Q: The target is a TNase-like domain-containing protein from Alphaproteobacteria: MIPPPDPPAIIGQASVIDGDTLEIHGQRIRLWGIDAPESGQTCERGGQTYRCGQQAALRLARDIDGQVVTCAPHGRRDRYRRIVAKCSINMVSDSEWERVDVPVDLAAGLVVVGWAVDFPRYSGGEYADEEAMARESRNGMHAGTFIAPWEWRGRPR

The starting nanobody, numbered sequentially along its chain, is: QVQLQESGGGLVAAGGSLRLSCAASGNISSLVVMGWYRQAPGKERELVASINYRGITNYADSVKGRFTISRDNAKNTVYLAMASLKPEDTAVYYCAAANAADVPLGVLTEDDAGYWGQGTQVTVSS

Structure prediction before any mutation:
């Protein structure tokens, strides 16, 4: 018995909206399973406040580096009707003899470098190992202190 | 810092088997990927196999089906089991590794490996 086909992937050049949101062909896509600091969010490092939301977005853009992004929808659209997806790029190693395509999960990459956190409510702990590695290595936000993005969103102003 | 120590190289007859080991020591909690490269005389260094922290493996086409990479997380050691060896597999084999600061996505590429072993010679006789 052949299962029904998965929903089609969204493939194309991506614009980075913030640390966990992309836009491809006019469609907003939320990276599944992680939470990145909000664009206005600040963090602390060495007694200094810095804009960690901006750093997360810059890191995502650097990781994509203009490459074609493939987003596989995962679960339902969120309450803002954004597509929630696992997104990847193919790292291509060109040698005279052999070409190697390696799909790389953008969400895992952001968590391991410390610019997003696992969002266990939605992920069931999918990126907990990457977060532990980032914490042990003091990567990104883990080099100082920060409030989880979901807690920061709930703060009174 | 990280140190990588290879072992297991040597001389083997064609059709034979060898198992290479690479033990990592030092600040090893940050290693997101480890792997093996090889360089034959007069040739460019090439990726043979890699394995990341999630256990995802990648192999050069020339070794698929003959070589197997594996990782012992408790010992922070990677292994390369090489079977059905051919004279074309003769090379110096280098262990390589990277942490998140060295590679943006935890993928091992020739340009992005941050740590290298000294290499171990594998010679396959006809």
């Amino acid at each position: 018995m052949i299962p029904p086909p998965d929903p089609p992937a969204i493939i194309g050049q991506a614009s980075v909206i913030d640390g966990d949101t992309l836009e491809i062909h006019g469609q907003r896509i939320r990276l599944w399973g992680i939470d990145a600091p909000e664009s206005g969010q600040t963090c602390e490092r060495g007694g200094q406040t810095y804009r960690c939301g901006q750093q997360a977005a810059l890191r995502l853009a650097r990781d994509i580096d203009g490459q074609v992004v493939t987003c596989a929808p995962h679960g339902r659209r969120d309450r803002y009707r954004r597509i929630v997806a696992k997104c990847s790029i193919n790292m291509v190693s060109d040698s005279e003899w052999e070409r190697v395509d390696v799909p790389v999960d953008l969400a895992a990459g952001l968590v391991v470098v410390g610019w997003a956190v696992d969002f266990p409510r939605y992920s069931g702990g999918e990126y907990a190992d990457e977060e532990a590695m980032a914490r042990e290595s003091r990567n990104g936000m883990h080099a100082g202190t920060f409030i989880a993005p979901w807690e920061w969103r709930g703060r009174p102003r | 810092q990280v140190q990588l120590q290879e072992s297991g190289g040597g001389l083997v007859a064609a059709g034979g088997s060898l198992r290479l080991s690479c033990a990592a020591s030092g600040n090893i909690s940050s290693l997101v990927v480890m792997g093996w490269y090889r360089q034959a005389p007069g040739k460019e260094r090439e990726l043979v196999a890699s394995i990341n922290y999630r256990g995802i493996t990648n192999y050069a086409d020339s070794v698929k089906g003959r070589f197997t990479i594996s990782r012992d997380n408790a010992k922070n050691t990677v292994y390369l089991a090489m079977a059905s060896l051919k004279p074309e597999d003769t090379a110096v084999y280098y262990c390589a590794a990277a942490n998140a600061a060295d590679v943006p996505l935890g993928v091992l590429t020739e340009d992005d490996a941050g740590y290298w072993g000294q290499g171990t010679q594998v010679t396959v006789s006809s």

A: Every structure and outcome here is computed by a prediction model, and none is measured.

Q: What happens when the nanobody takes N99S and V107I, both in CDR3?

A: Computed binding stays about the same. The first edit shortens a polar side chain and the second enlarges a hydrophobic one, but neither the start nor the mutant is placed reliably enough to compare contacts. The start remains the current lead.

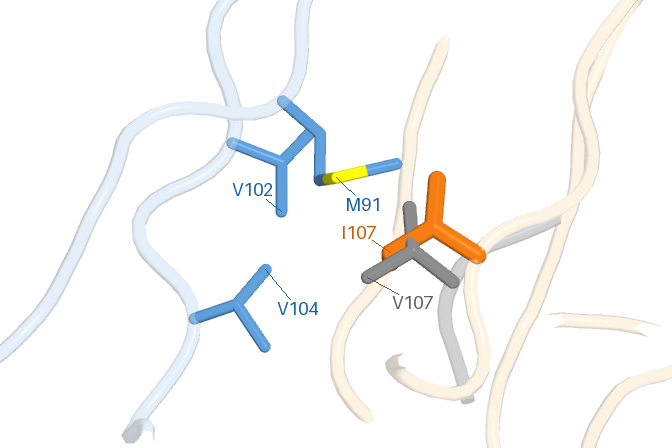
V107I is shown with target M91, V102 and V104, with the old side chain gray, the new one orange and target residues blue. Dashes in these pictures mark polar contacts in a single prediction; a bond that most other predictions lack is treated as absent in the text.

Q: What about L105F, also in CDR3?

A: By the model, binding is about as likely as before. With either leucine or an aromatic ring here, the nanobody's position on the target is uncertain, and the edit is dropped.

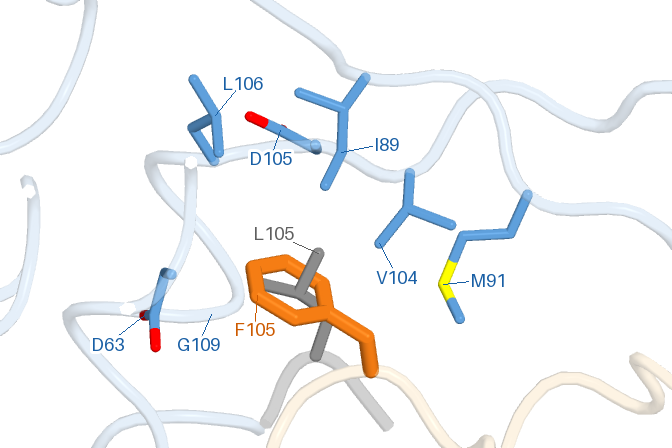
L105F is shown with target residues including D63, I89, M91, V104 and L106.

Q: And V32I in CDR1 together with P104L in CDR3?

A: The mutant is predicted to bind much like the start. Both edits add hydrophobic bulk, and removing proline frees the backbone, yet no clear binding arrangement emerges. Neither is kept.

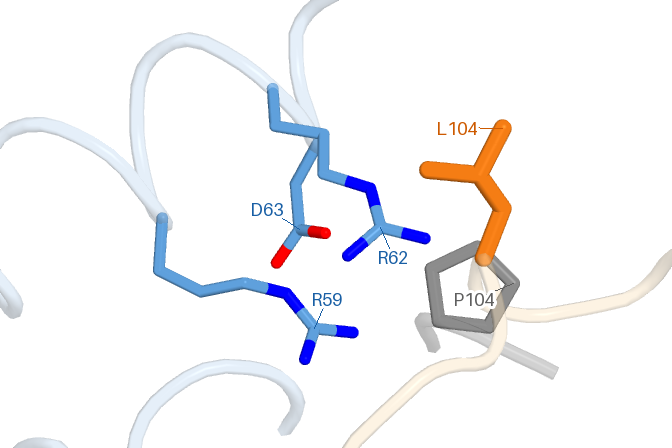
P104L appears with target R59, R62 and D63.

Q: What does A101P do in CDR3?

A: It is predicted to stabilize the complex. The nanobody now takes a defined position, with the backbone of its P101 hydrogen-bonded to target R59, in a helix. Alanine has the same backbone carbonyl, so proline probably helps by restricting the loop to a shape that presents it. This mutant becomes the current lead.

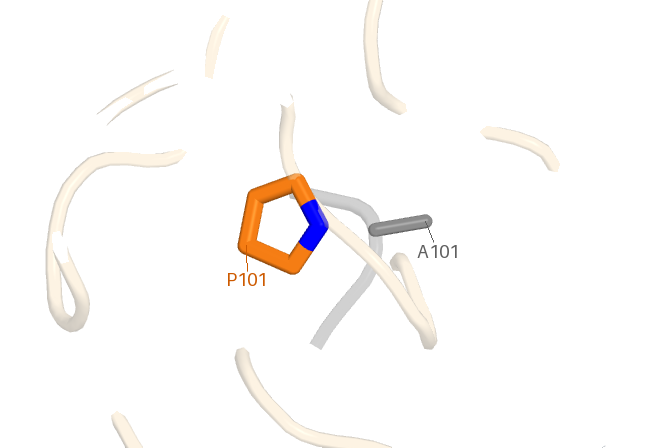
A101P is shown with no target residue near enough to be drawn.

Q: How does V32Y in CDR1 fare?

A: Computed binding goes down. The valine only grazes target V112 and M133, and with tyrosine the nanobody has no reliable placement. A large ring may not fit against these hydrophobic helix residues, so valine stays.

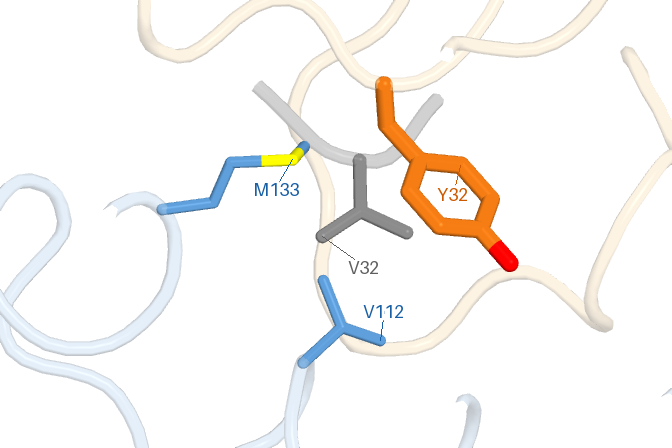
V32Y is shown with target V112 and M133.

Q: What about I56S in CDR2?

A: This mutant is predicted to bind worse. The isoleucine rests against target S93 and V102, whereas the serine version cannot be placed with confidence. A small polar side chain presumably gives up useful hydrophobic packing, and the edit is discarded.

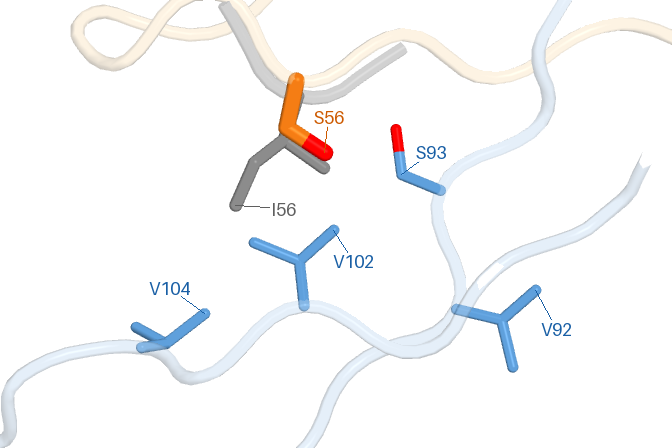
The I56S mutant is laid onto the earlier design's pose, with target V92, S93, V102 and V104.

Q: And if I56S comes with P101A?

A: The pair is predicted to destabilize the complex. It removes both the isoleucine that meets target S93 and V102 and the proline whose backbone bonds to target R59, and the placement becomes uncertain. I56S is already harmful alone, so the reversal's share is unclear. The current lead keeps I56 and P101.

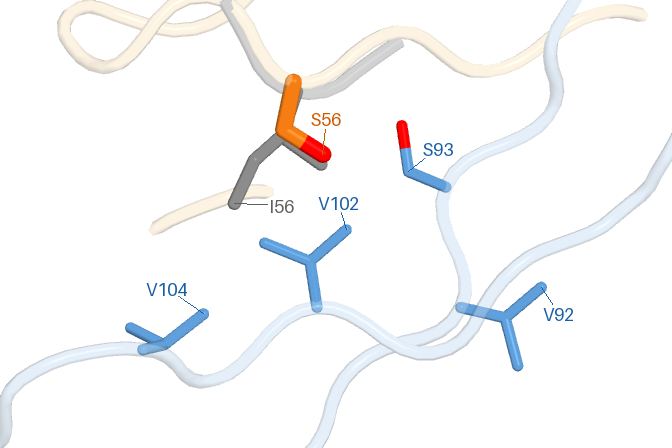
I56S in the double mutant is laid onto the earlier design's pose, with target V92, S93, V102 and V104.

Q: What is the effect of L105I in CDR3?

A: By the model, the mutant is less likely to bind. Leucine lies against target G109 and V112, both in a helix, while the isoleucine version finds no settled position. The two side chains are the same size, so isoleucine's branch next to the backbone may fit poorly or alter the loop's shape. The current lead keeps leucine.

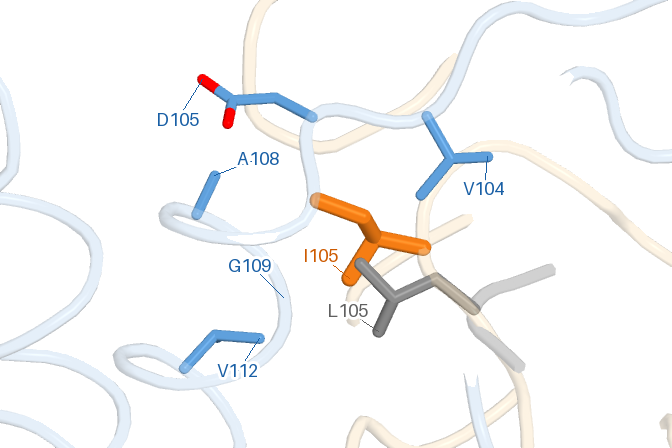
L105I is shown with target V104, D105, A108, G109 and V112.

Q: What comes of T57H in CDR2?

A: Computed binding is essentially unchanged. Both residues make hydrogen bonds with the backbone of target D94. Histidine also lies against that residue, but a backbone bond to target S93 is lost. Elsewhere, binder S29 gains contact with target E136, and binder L105 with target D63 and I89. These extra contacts bring no clear benefit, and threonine stays.

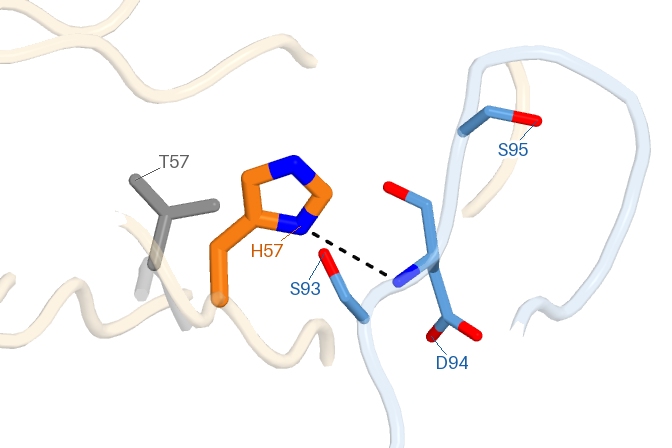
T57H is shown with target S93, D94 and S95.

Q: How about S30G in CDR1 with G55D in CDR2?

A: The mutant is more likely to bind, by the model. Glycine keeps the backbone hydrogen bond to target S137 while losing serine's side-chain bond and packing there. Binder position 55 has no lasting contact before or after. The nanobody shifts, bringing its P101 against target N139 and its L105 against target D63 and I89. Glycine's flexibility may allow a better overall seating, but neither edit can be credited alone. Both enter the current lead.

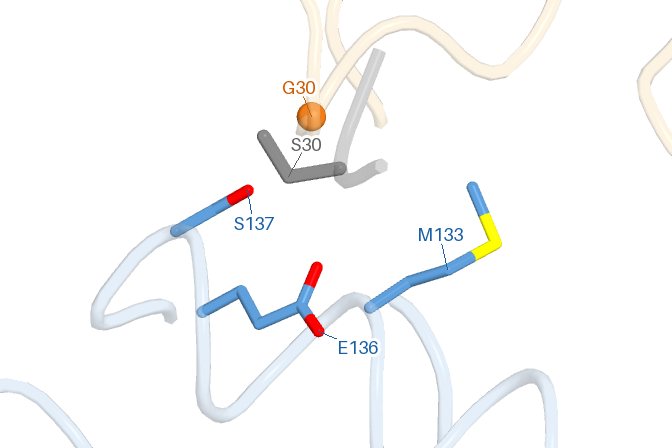
S30G appears with target M133, E136 and S137.

Q: What does L105F do in this background?

A: It is predicted to destabilize the complex. Leucine nestles among target D63, I89, V104 and L106. Phenylalanine keeps only V104 of these and meets target A108 and G109 instead. As the nanobody moves, its Y53 gains contact with target V112, and its I56 and T57 with target S93. However, hydrogen bonds from binder R54 to target E126 and from binder V103 to target R59 disappear. The ring seems to fit only by displacing other interactions, so leucine stays.

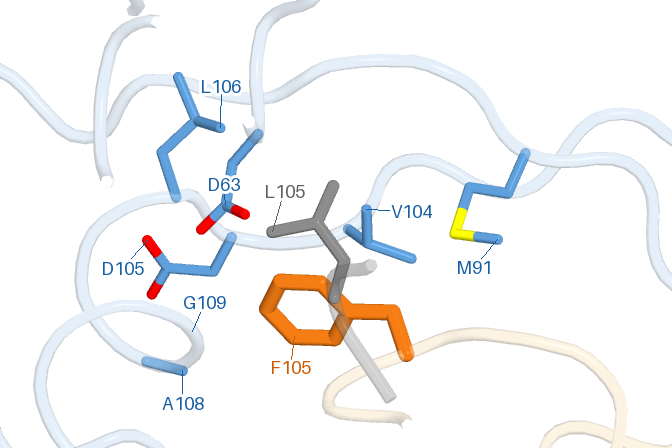
L105F is shown with target residues including D63, V104, L106, A108 and G109.

Q: What about L108N in CDR3?

A: Computed binding falls sharply. The leucine has no persistent target contact, yet with asparagine the nanobody loses its defined position. Interface contacts don't explain this, though leucine may support the loop's own fold. The edit is dropped.

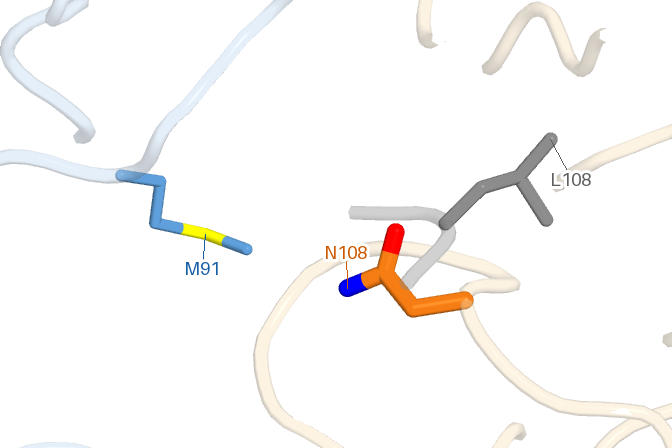
L108N is shown with target M91.

Q: And E110R, further along CDR3?

A: This mutant is predicted to bind better. Glutamate makes no consistent contact, while arginine brushes target S95 and E96. That target loop is acidic, carrying D94, E96 and E98, so replacing a negative charge with a positive one plausibly helps even without a salt bridge. The edit joins the current lead.

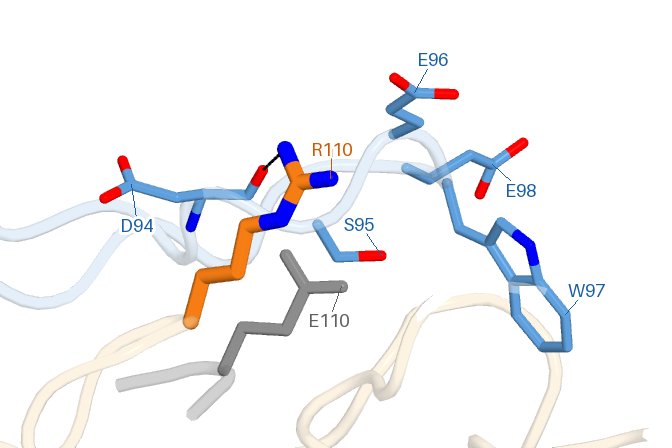
E110R is shown with target D94, S95, E96, W97 and E98.

Q: What happens with L31I in CDR1 plus L105F?

A: By the model, this mutant is less likely to bind. Either residue at binder position 31 just skims target M133. Phenylalanine loses leucine's contact with target I89 and adds target D105 and G109. The nanobody shifts, and its S29, G30 and D61 gain contacts with target E136, S137 and E98, respectively. Meanwhile, binder N58 leaves target V100, binder P104 leaves target M91, and binder V103 loses its hydrogen bond to target R59. Neither edit is kept.

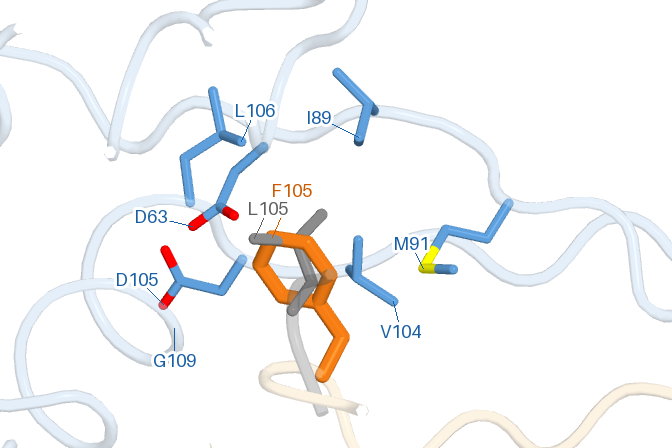
L105F in the double mutant is shown with target residues including I89, M91, D105 and G109.

Q: And L105F alone on the current lead?

A: Computed binding again goes down. The ring makes the same contacts as in the double mutant, and binder N58, V103 and P104 suffer the same losses, so L31I is not needed for the damage. Leucine's shape appears to suit this site. The swap may have been neutral at the start because there was no settled interface to disturb. Leucine is retained.

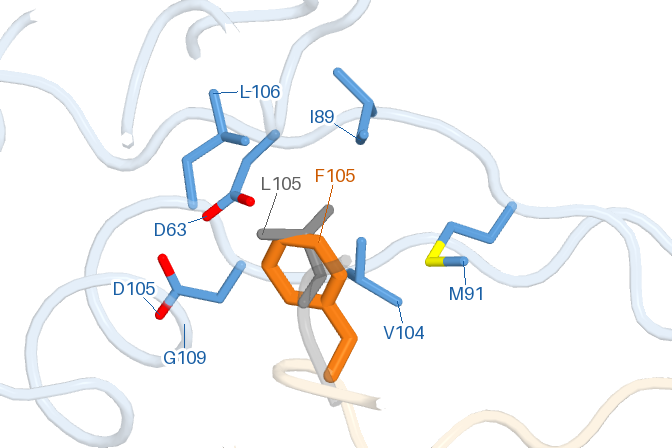
L105F appears with target residues including D63, I89, M91, V104 and L106.

Q: How does Y53S in CDR2 turn out?

A: The mutant is predicted to bind worse. Tyrosine hydrogen-bonds to target E130 and lies against both it and target M133, while serine keeps only the M133 contact. A new salt bridge between binder R54 and target E126 apparently cannot replace the ring's reach and packing. Tyrosine stays.

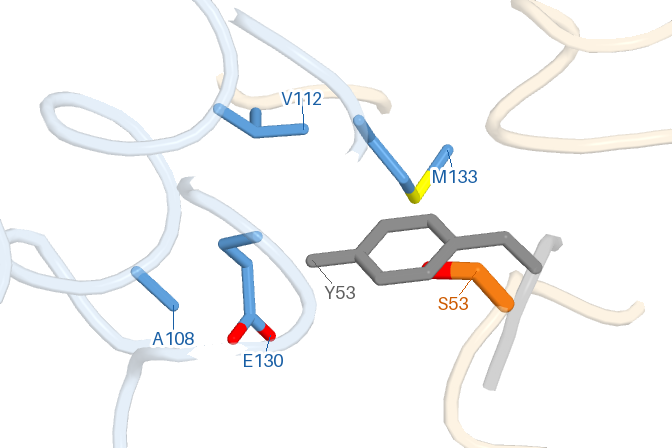
Y53S is shown with target A108, V112, E130 and M133.

Q: What does R110L do in CDR3?

A: It is predicted to destabilize the complex greatly. The light contacts with target S95 and E96 vanish, the nanobody moves, and its P104 parts from target M91. Leucine probably suits the acidic surroundings poorly, although these modest contact changes don't fully explain so large a drop. Arginine is kept.

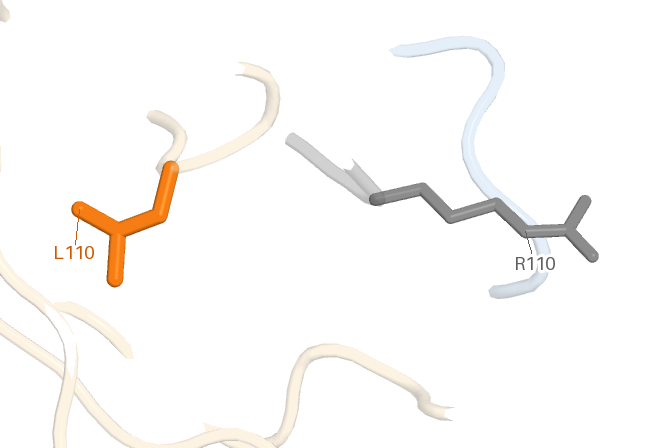
R110L is shown with the old binder laid onto the new pose and no target residue near enough to be drawn.

Q: Which design comes out best overall?

A: The one carrying S30G, G55D, A101P and E110R. It is predicted to bind far better than the start, with moderate confidence in the modelled interface.

Its sequence is: QVQLQESGGGLVAAGGSLRLSCAASGNISGLVVMGWYRQAPGKERELVASINYRDITNYADSVKGRFTISRDNAKNTVYLAMASLKPEDTAVYYCAAANAPDVPLGVLTRDDAGYWGQGTQVTVSS

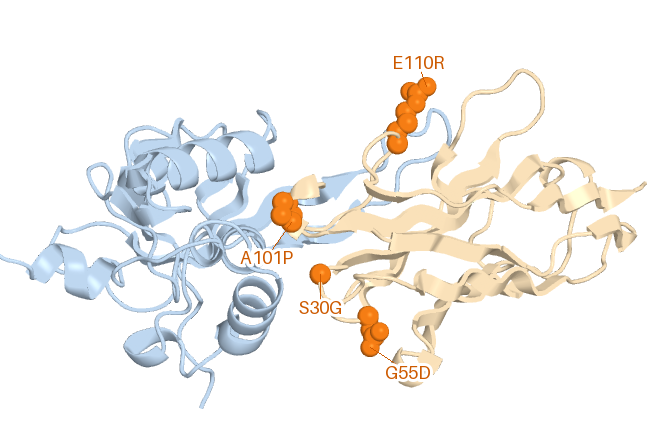
The whole final complex is shown with the target pale blue, the binder pale orange and side chains that differ from the start as orange spheres.

Q: What does this target want from a binder?

A: The predictions favor a CDR3 with proline at 101, where the backbones of binder P101 and V103 hydrogen-bond to target R59. They also favor compact hydrophobic side chains nearby: binder L105 against target D63, I89, M91, V104 and L106, binder P104 and V107 on target M91, and binder A100 on target V112.

Outside CDR3, they favor a small hydrophobic residue at binder position 32 against target M133, and tyrosine at 53 reaching target E130, which also forms a salt bridge with binder R54. Binder N58 and framework D61 extend the interface to target V100 and E98. Arginine is preferred at binder position 110, near the acidic loop, while binder G30 and D55 are supported only as a pair.

On the binder, the predictions argue against tyrosine at 32, phenylalanine or isoleucine at 105, serine at 53 or 56, and especially asparagine at 108 or leucine at 110, even though those two positions make little direct contact.